# Nanobody mutations against an Hpt domain-containing protein

A phenylalanine sits on a helix of the Hpt domain-containing protein from *Negativibacillus massiliensis*, amid methionines, leucines and several charged residues. This surface is the target of the nanobody below. All structures and binding effects here are model predictions, and experiments might show something different.

Target sequence: MDFLAAMESIGVDSQTVLRRFSGMEMLWKKFVFRFPEDPTYSSLEQAVLKQEDEEIERQAHALKGVAANLGFDQLSQHANQIVQLVRQRPEGYRDMIKQEWEQLKAVYQKVLDAINCCKQ

Starting nanobody: EVQLVESGGGLVQAGGSLRLSCAASGFTFDNYIDGWYRQAPGKQRVVVASIENDGITKYANSVKGRFTISRDNAKNTVYLQMNSLKPEDTAVYYCARGVIGRWSFTISWGQGTQVTVSS

Predicted structure:
């Protein structure tokens, strides 16, 4: 699958992202292909499982930033919601984090699937 | 910090050729990507060619087959060979080096060199 087609299939706004990279598609592609090797997602997963609030916030905040830079806006939005839940700690926030985490996990898998489709 | 100096611009008739050079000096990290951009009068600056550390190149459709980007690592110099030039290629051409961090990109620009293609 073509790289741009793969990114647009998961909702990436390629024009906005390319402007961020000064039109250098090769650079954007390099970062996207490196994304699955970043340990942030797995670190967030462990923090959520262990209910370590400060680590959850740290890892979710990191994932939010990386995902936004690469154009994975849905992934970044879910990560940001987890950050806000830890910071605000509304009643029932741990269940809300778990629910948001499940949605984040589904979106992350779609991102990985799209990346794998265009590596070949 | 890297400094970029372009040369090789000038006036040429349509169908002619020019070779642009970009000498890079100063400190450059291991990961970078070099490119040539152009800005026509009244237009935005757009990428025309880029080259990665491993030698992979990319070209804008409007110049594919006519322009060739290359790099001489020993001289720390990037070239743009421009053949079959057309009046619409008239622009200020900028050399650029993008330094690649973990998730960051910092671009350095040259001062530009004018290319004018007359009919």
């Amino acid at each position: 699958m073509d790289f741009l087609a793969a990114m647009e299939s998961i909702g990436v706004d390629s024009q906005t992202v390319l402007r961020r990279f000064s039109g250098m598609e090769m650079l954007w592609k390099k970062f996207v292909f490196r994304f699955p090797e970043d340990p942030t997602y797995s670190s967030l997963e462990q923090a959520v499982l262990k209910q370590e609030d400060e680590e959850i916030e740290r890892q979710a905040h990191a994932l939010k930033g990386v995902a936004a830079n690469l154009g994975f806006d849905q992934l970044s939005q879910h990560a940001n919601q987890i950050v806000q839940l830890v910071r605000q700690r509304p009643e029932g926030y741990r269940d809300m984090i778990k629910q948001e985490w499940e949605q984040l996990k589904a979106v992350y898998q779609k991102v990985l699937d799209a990346i794998n489709c265009c590596k070949q | 910090e890297v400094q970029l100096v372009e040369s090789g611009g000038g006036l040429v008739q349509a169908g002619g050729s020019l070779r642009l050079s970009c000498a890079a000096s100063g400190f450059t990290f291991d990961n970078y990507i070099d490119g040539w951009y152009r800005q026509a009068p009244g237009k935005q600056r757009v990428v025309v060619a880029s080259i990665e550390n491993d030698g992979i190149t990319k070209y804008a459709n409007s110049v594919k087959g006519r322009f060739t980007i290359s790099r001489d690592n020993a001289k720390n110099t990037v070239y743009l060979q421009m053949n079959s030039l057309k009046p619409e290629d008239t622009a200020v051409y900028y050399c650029a080096r993008g330094v690649i961090g973990r998730w960051s990109f910092t671009i350095s620009w040259g001062q530009g060199t004018q290319v004018t293609v007359s009919s």

Residues are numbered sequentially along each chain, not by an antibody scheme. Each mutant is made from and compared with the current lead, the best design so far, which at first is the starting nanobody.

## Trp103Tyr

What happens when Trp103, in the binder's CDR3 loop, becomes tyrosine?

The mutation is predicted to be tolerated, and the current lead stays. Tryptophan lies against target Phe31, Arg34, Phe35, Asp38, Val66 and Leu70. Tyrosine keeps all but Arg34 and adds a hydrogen bond to Asp38, which may compensate for its smaller ring.

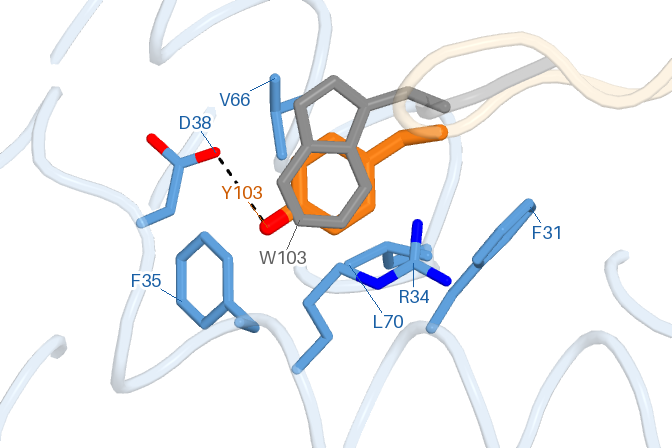
Trp103Tyr near target Phe31, Phe35 and Asp38, with the old side chain gray, the new one orange and target residues blue. Here and below, any dashes link polar atoms that lie close in one sampled model; the discussion ignores those that don't recur across predictions.

## Glu52Asp

How does shortening the binder's CDR2 residue Glu52 to aspartate affect binding?

Predicted binding is much stronger, and this mutant becomes the current lead. Either acid touches target Met26, so the contact changes lie elsewhere. Binder Ile33 gains target Leu27 and Lys30, and binder Asn31 also reaches Lys30, while binder Trp103 loses target Asp38 and Val66. The shorter side chain may let CDR1 settle closer to the helix.

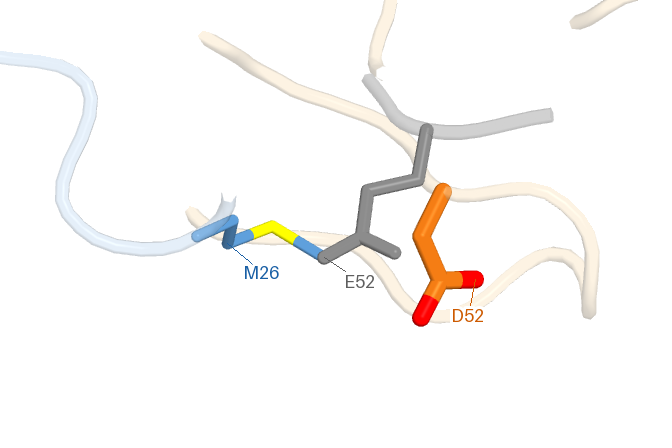
Glu52Asp beside target Met26.

## Ile33Tyr/Ile51Tyr

What if tyrosines replace binder Ile33 in CDR1 and Ile51 in CDR2?

The pair is predicted to be very damaging and is dropped. Ile33 rests against target Met24, Met26, Leu27 and Lys30, whereas Ile51 only grazes Met26. The mutant cannot be placed reliably, so its contacts are unknown. Crowding at position 33 is plausible, but either mutation could be responsible.

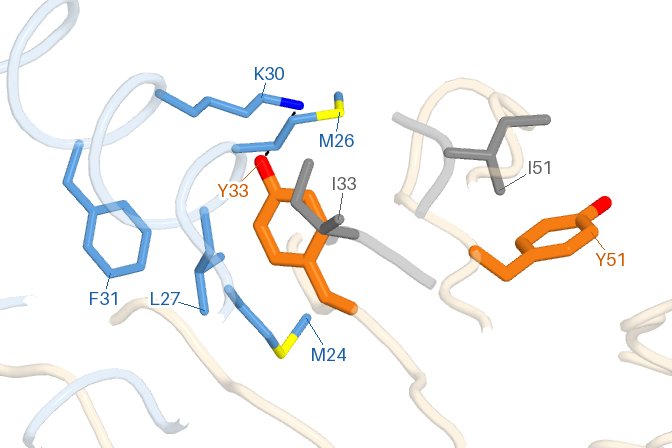
Ile33Tyr/Ile51Tyr with target Met24, Met26, Leu27 and Lys30.

## Phe105Tyr

What does adding a hydroxyl to the binder's CDR3 residue Phe105 do?

The mutant is predicted to bind far worse and is set aside. Phenylalanine contacts target Arg20, Phe21, Leu27 and Phe31. Tyrosine hydrogen-bonds to the Arg20 backbone but loses Phe31, and binder Arg102 loses its salt bridge to target Asp38. Accommodating a polar group in this greasy patch may displace the loop.

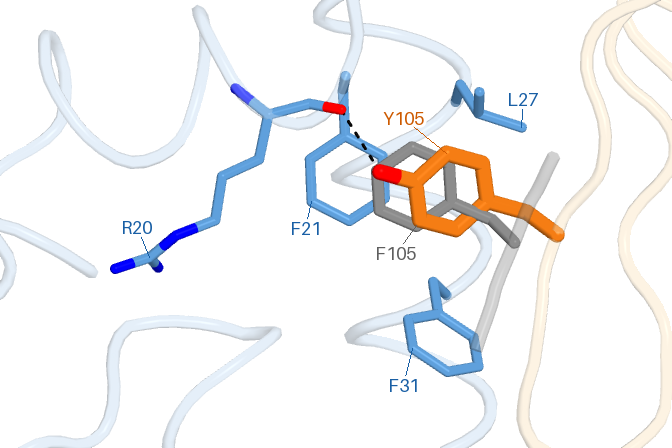
Phe105Tyr among target Arg20, Phe21, Leu27 and Phe31.

## Ile100Leu

How does leucine compare with isoleucine at binder position 100 in CDR3?

The swap is predicted to be harmless but brings no clear gain, so Ile100 stays. Leucine keeps the contacts with target Leu27, Lys30 and Phe31 and adds Arg34. This surface seems to accept either branching pattern in a hydrophobic side chain of this size.

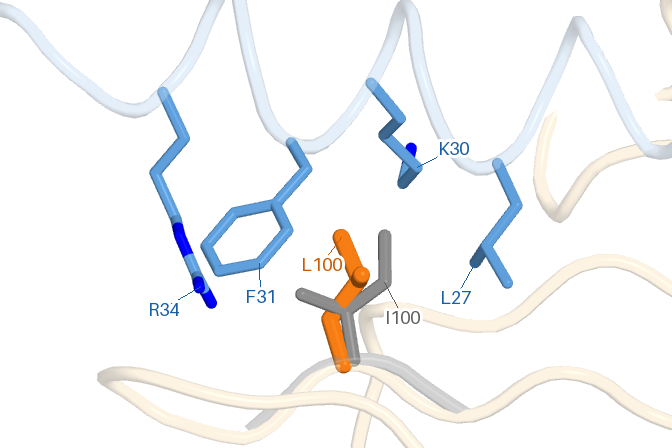
Ile100Leu with target Leu27, Lys30, Phe31 and Arg34.

## Gly101Thr/Phe105Leu

What follows when binder Gly101 becomes threonine and Phe105 becomes leucine?

Predicted binding is much weaker, and neither mutation is kept. In the current lead, Gly101 skims target Phe31 and Arg34, while Phe105 meets the rings of target Phe21 and Phe31. The mutant has no dependable modelled placement, so contacts cannot explain the loss or assign it to either mutation.

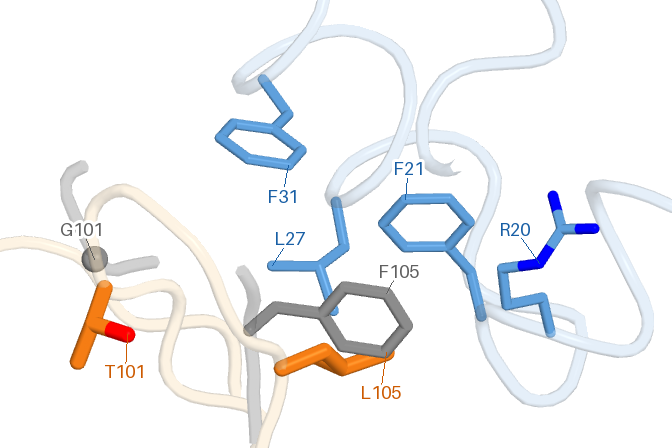
Gly101Thr/Phe105Leu with target Arg20, Phe21, Leu27 and Phe31.

## Lys58Glu/Ile100Leu

What is the effect of reversing the charge of binder Lys58, in CDR2, alongside Ile100Leu?

The combination is predicted to be very harmful and is discarded. Lys58 forms a salt bridge with target Glu25. Glutamate instead touches target Met26 and Lys30, the nanobody shifts, and Leu100 retains only target Phe31. Since Ile100Leu alone is tolerated, the likely cause is Lys58Glu, perhaps through repulsion from Glu25.

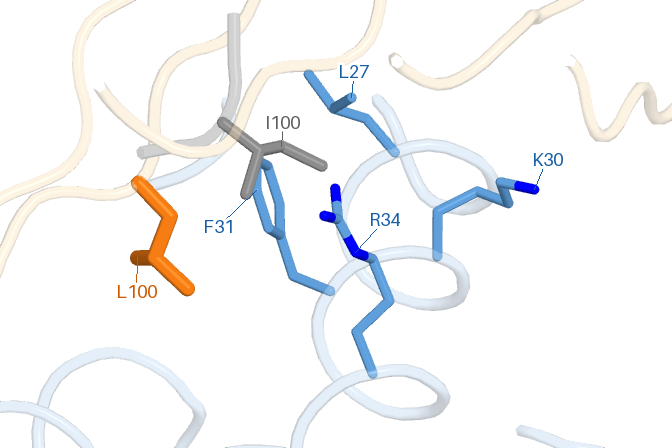
The Ile100Leu mutation of this pair, with target Leu27, Lys30, Phe31 and Arg34.

## Lys58Met

How does uncharged methionine fare in place of binder Lys58?

It is predicted to bind worse, so lysine remains. Methionine still touches target Glu25 and Met26 but cannot form the salt bridge. A new bridge from binder Asp52 to target Lys30 apparently does not compensate. Both replacements at position 58 suggest that its positive charge matters.

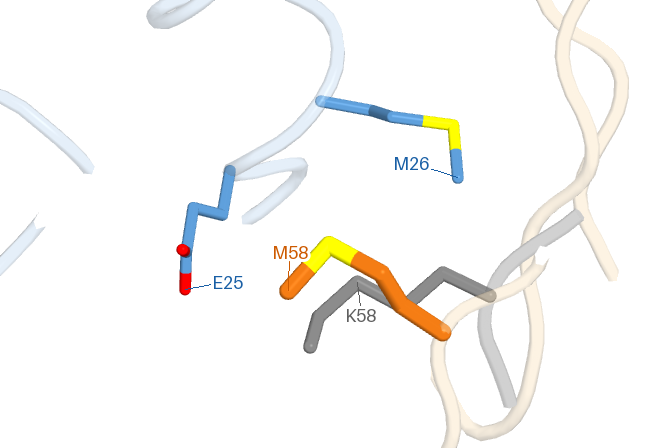
Lys58Met beside target Glu25 and Met26.

## Arg102Ile

What happens when isoleucine replaces Arg102 in the binder's CDR3?

Predicted binding is far weaker, and arginine is retained. Arg102 pairs with target Asp38 and touches Pro39, whereas isoleucine makes only a backbone hydrogen bond to target Arg34. Neighboring binder Trp103 also loses its backbone bond to target Asn69. The charge pair probably helps anchor the loop.

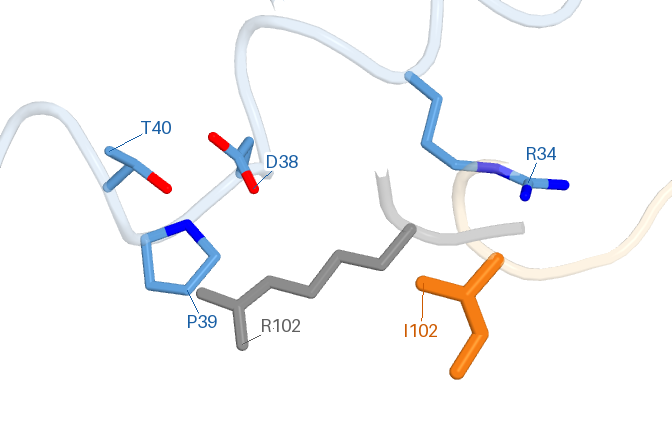
Arg102Ile with target Arg34, Asp38, Pro39 and Thr40.

## Ser50Thr/Val99Gly

What comes of changing binder Ser50 in CDR2 to threonine and Val99 in CDR3 to glycine?

Together they are predicted to be highly damaging, leaving the current lead unchanged. Ser50 brushes target Met26, and threonine adds only a light touch on Met24. Glycine gives up valine's marginal contact with target Leu27, and binder Phe105 loses target Phe31. A more flexible CDR3 could contribute, but the two effects cannot be separated.

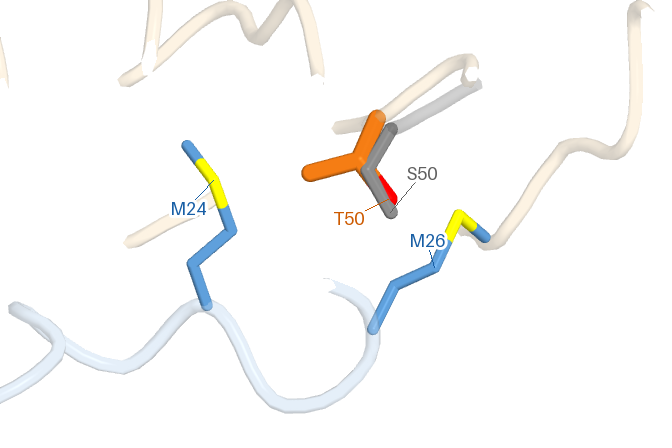
The Ser50Thr mutation of this pair, near target Met24 and Met26.

## Gly101Phe

What does a phenylalanine do in place of the binder's CDR3 residue Gly101?

This mutant is predicted to bind worse and is not kept. Glycine lies just within reach of target Phe31 and Arg34, but the new ring finds no lasting partner. Binder Trp103 gains contacts, while binder Arg102 loses target Asp38 and Pro39. The loop may need glycine's small size or backbone freedom.

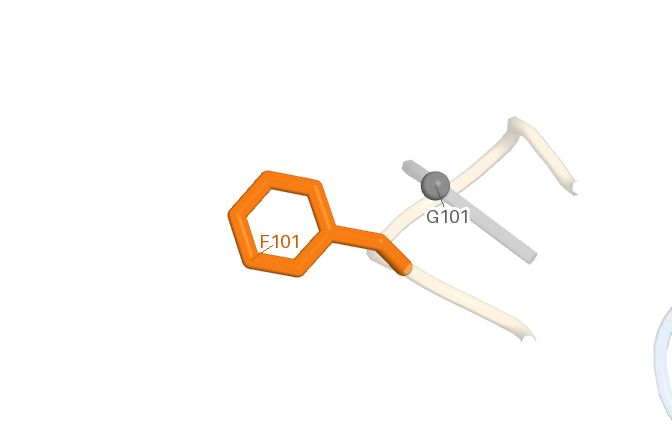
Gly101Phe, with no target residue close enough to be drawn.

## Ile100Leu/Phe105Tyr

How do the binder's CDR3 mutations Ile100Leu and Phe105Tyr behave together?

The predicted effect is very harmful, and the pair is dropped. Leu100 loses target Lys30. Tyr105 keeps phenylalanine's partners and bonds to the target Arg20 backbone, but binder Trp103 loses target Ala62 and Asn69. The single mutants point to tyrosine as the cause, again perhaps by disturbing the rest of the loop.

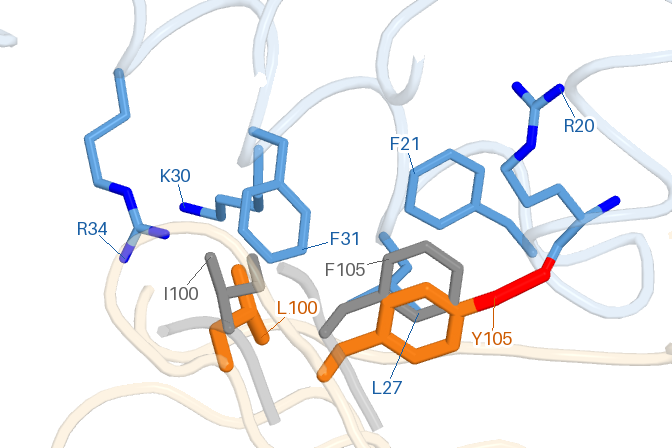
Ile100Leu/Phe105Tyr with target Arg20, Phe21, Leu27, Lys30 and Phe31.

## Ile51Met

What if the binder's CDR2 residue Ile51 becomes methionine?

Predicted binding is weaker, so isoleucine stays. Both side chains make only glancing contact with target Met26, and binder Asn31 loses target Lys30. These contacts do little to explain the result.

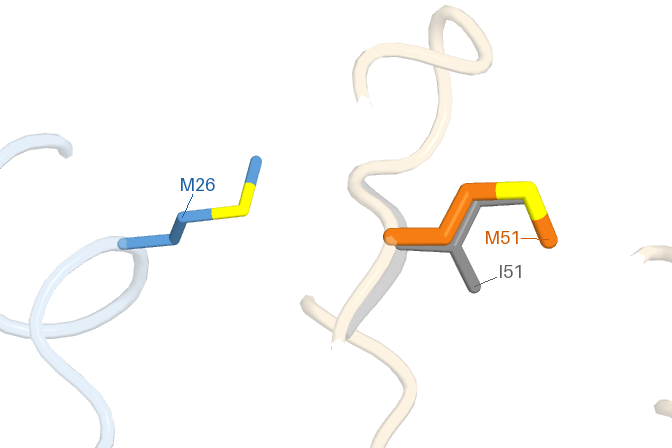
Ile51Met near target Met26.

## Gly101Asp/Phe105Leu

How does the binder respond to aspartate at position 101 with leucine at 105?

It is predicted to bind much worse, and the current lead stands. Asp101 has no stable target partner, and Leu105 keeps target Phe21, Leu27 and Phe31 but loses Arg20. As with Gly101Phe, binder Arg102 loses its bridge to target Asp38. Replacing glycine may again distort the loop, though leucine's share is unknown.

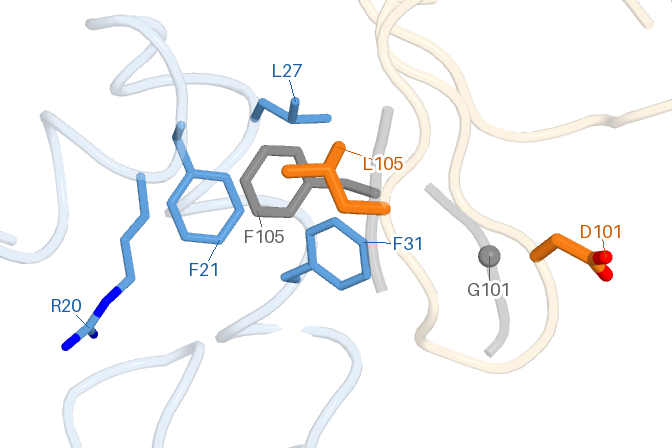
Gly101Asp/Phe105Leu with target Arg20, Phe21, Leu27 and Phe31.

## Gly98Val/Ile100Leu

What results when valine replaces binder Gly98 in CDR3, together with Ile100Leu?

The pair is predicted to be advantageous, and both join Asp52 in the current lead. Glycine scarcely reaches target Leu27, whereas valine sits against Met24 and Leu27. Leu100 keeps isoleucine's partners. Binder Ser50 gains target Met24 and Met26, and binder Asp52 reaches target Lys30, although some other contacts are lost. Because Ile100Leu alone is neutral, valine probably supplies the gain by filling a hydrophobic gap, possibly with help from leucine.

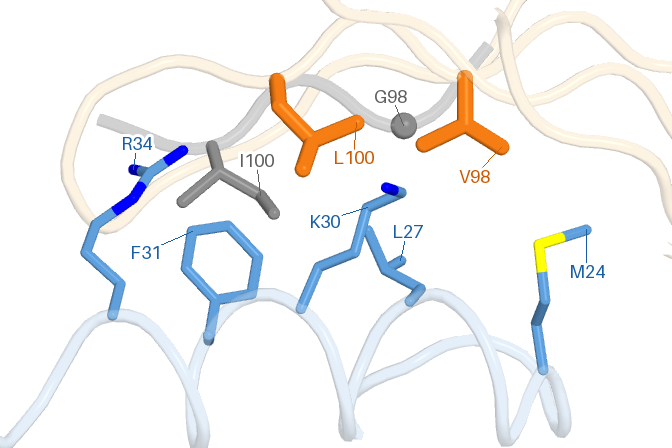
Gly98Val/Ile100Leu with target Met24, Leu27, Lys30 and Phe31.

## Asp52Ile/Phe105Trp

What happens when binder Asp52 becomes isoleucine and Phe105 becomes tryptophan?

Predicted binding is far weaker, so neither is carried forward. In the current lead, Asp52 forms a salt bridge with target Lys30, while isoleucine touches only Met26. Tryptophan keeps target Phe21, Leu27 and Phe31, but binder Arg102 loses its bridge to target Asp38. Lost charge, added bulk or both could be responsible.

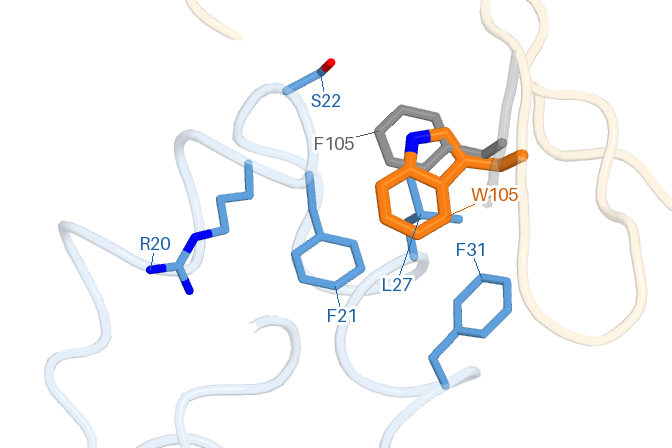
The Phe105Trp mutation of this pair, with target Phe21, Leu27 and Phe31.

## The best design: Glu52Asp/Gly98Val/Ile100Leu

The best design overall has this sequence: EVQLVESGGGLVQAGGSLRLSCAASGFTFDNYIDGWYRQAPGKQRVVVASIDNDGITKYANSVKGRFTISRDNAKNTVYLQMNSLKPEDTAVYYCARVVLGRWSFTISWGQGTQVTVSS

It is predicted to bind far better than the starting nanobody, and its interface is modelled with confidence.

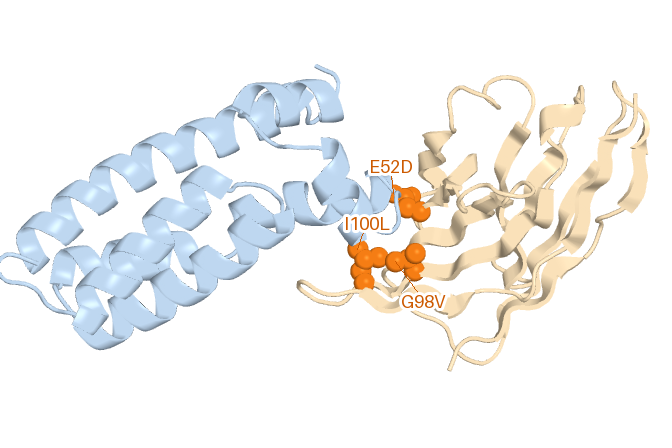
The final complex, with the target pale blue, the binder pale orange and the Glu52Asp/Gly98Val/Ile100Leu side chains as orange spheres.

## What this target wants from a binder

The predictions favor a close hydrophobic fit over target Phe21, Met24, Met26, Leu27 and Phe31. The binder supplies this through Ile33, Val98, leucine or isoleucine at 100, and Phe105. An aromatic residue at binder position 103, either tryptophan or tyrosine, extends the interface to target Phe35 and Val66. Binder framework residues Tyr37 and Val47 also cover target Met24, though neither is varied here.

Around this core, the predictions favor complementary charges: binder Asp52 with target Lys30, binder Lys58 with target Glu25, and binder Arg102 with target Asp38. Length appears to matter as well, since aspartate is strongly preferred to glutamate at 52.

They argue against removing or reversing the charges at binder positions 58 and 102, adding a hydroxyl at 105, placing bulk at Gly101, or changing Ile51 to methionine. The other replacements at 33, 50, 51, 52, 99, 101 and 105 fare badly in pairs, so their individual costs remain uncertain. Even a residue with little target contact can affect predicted binding, and a new hydrogen bond need not strengthen it.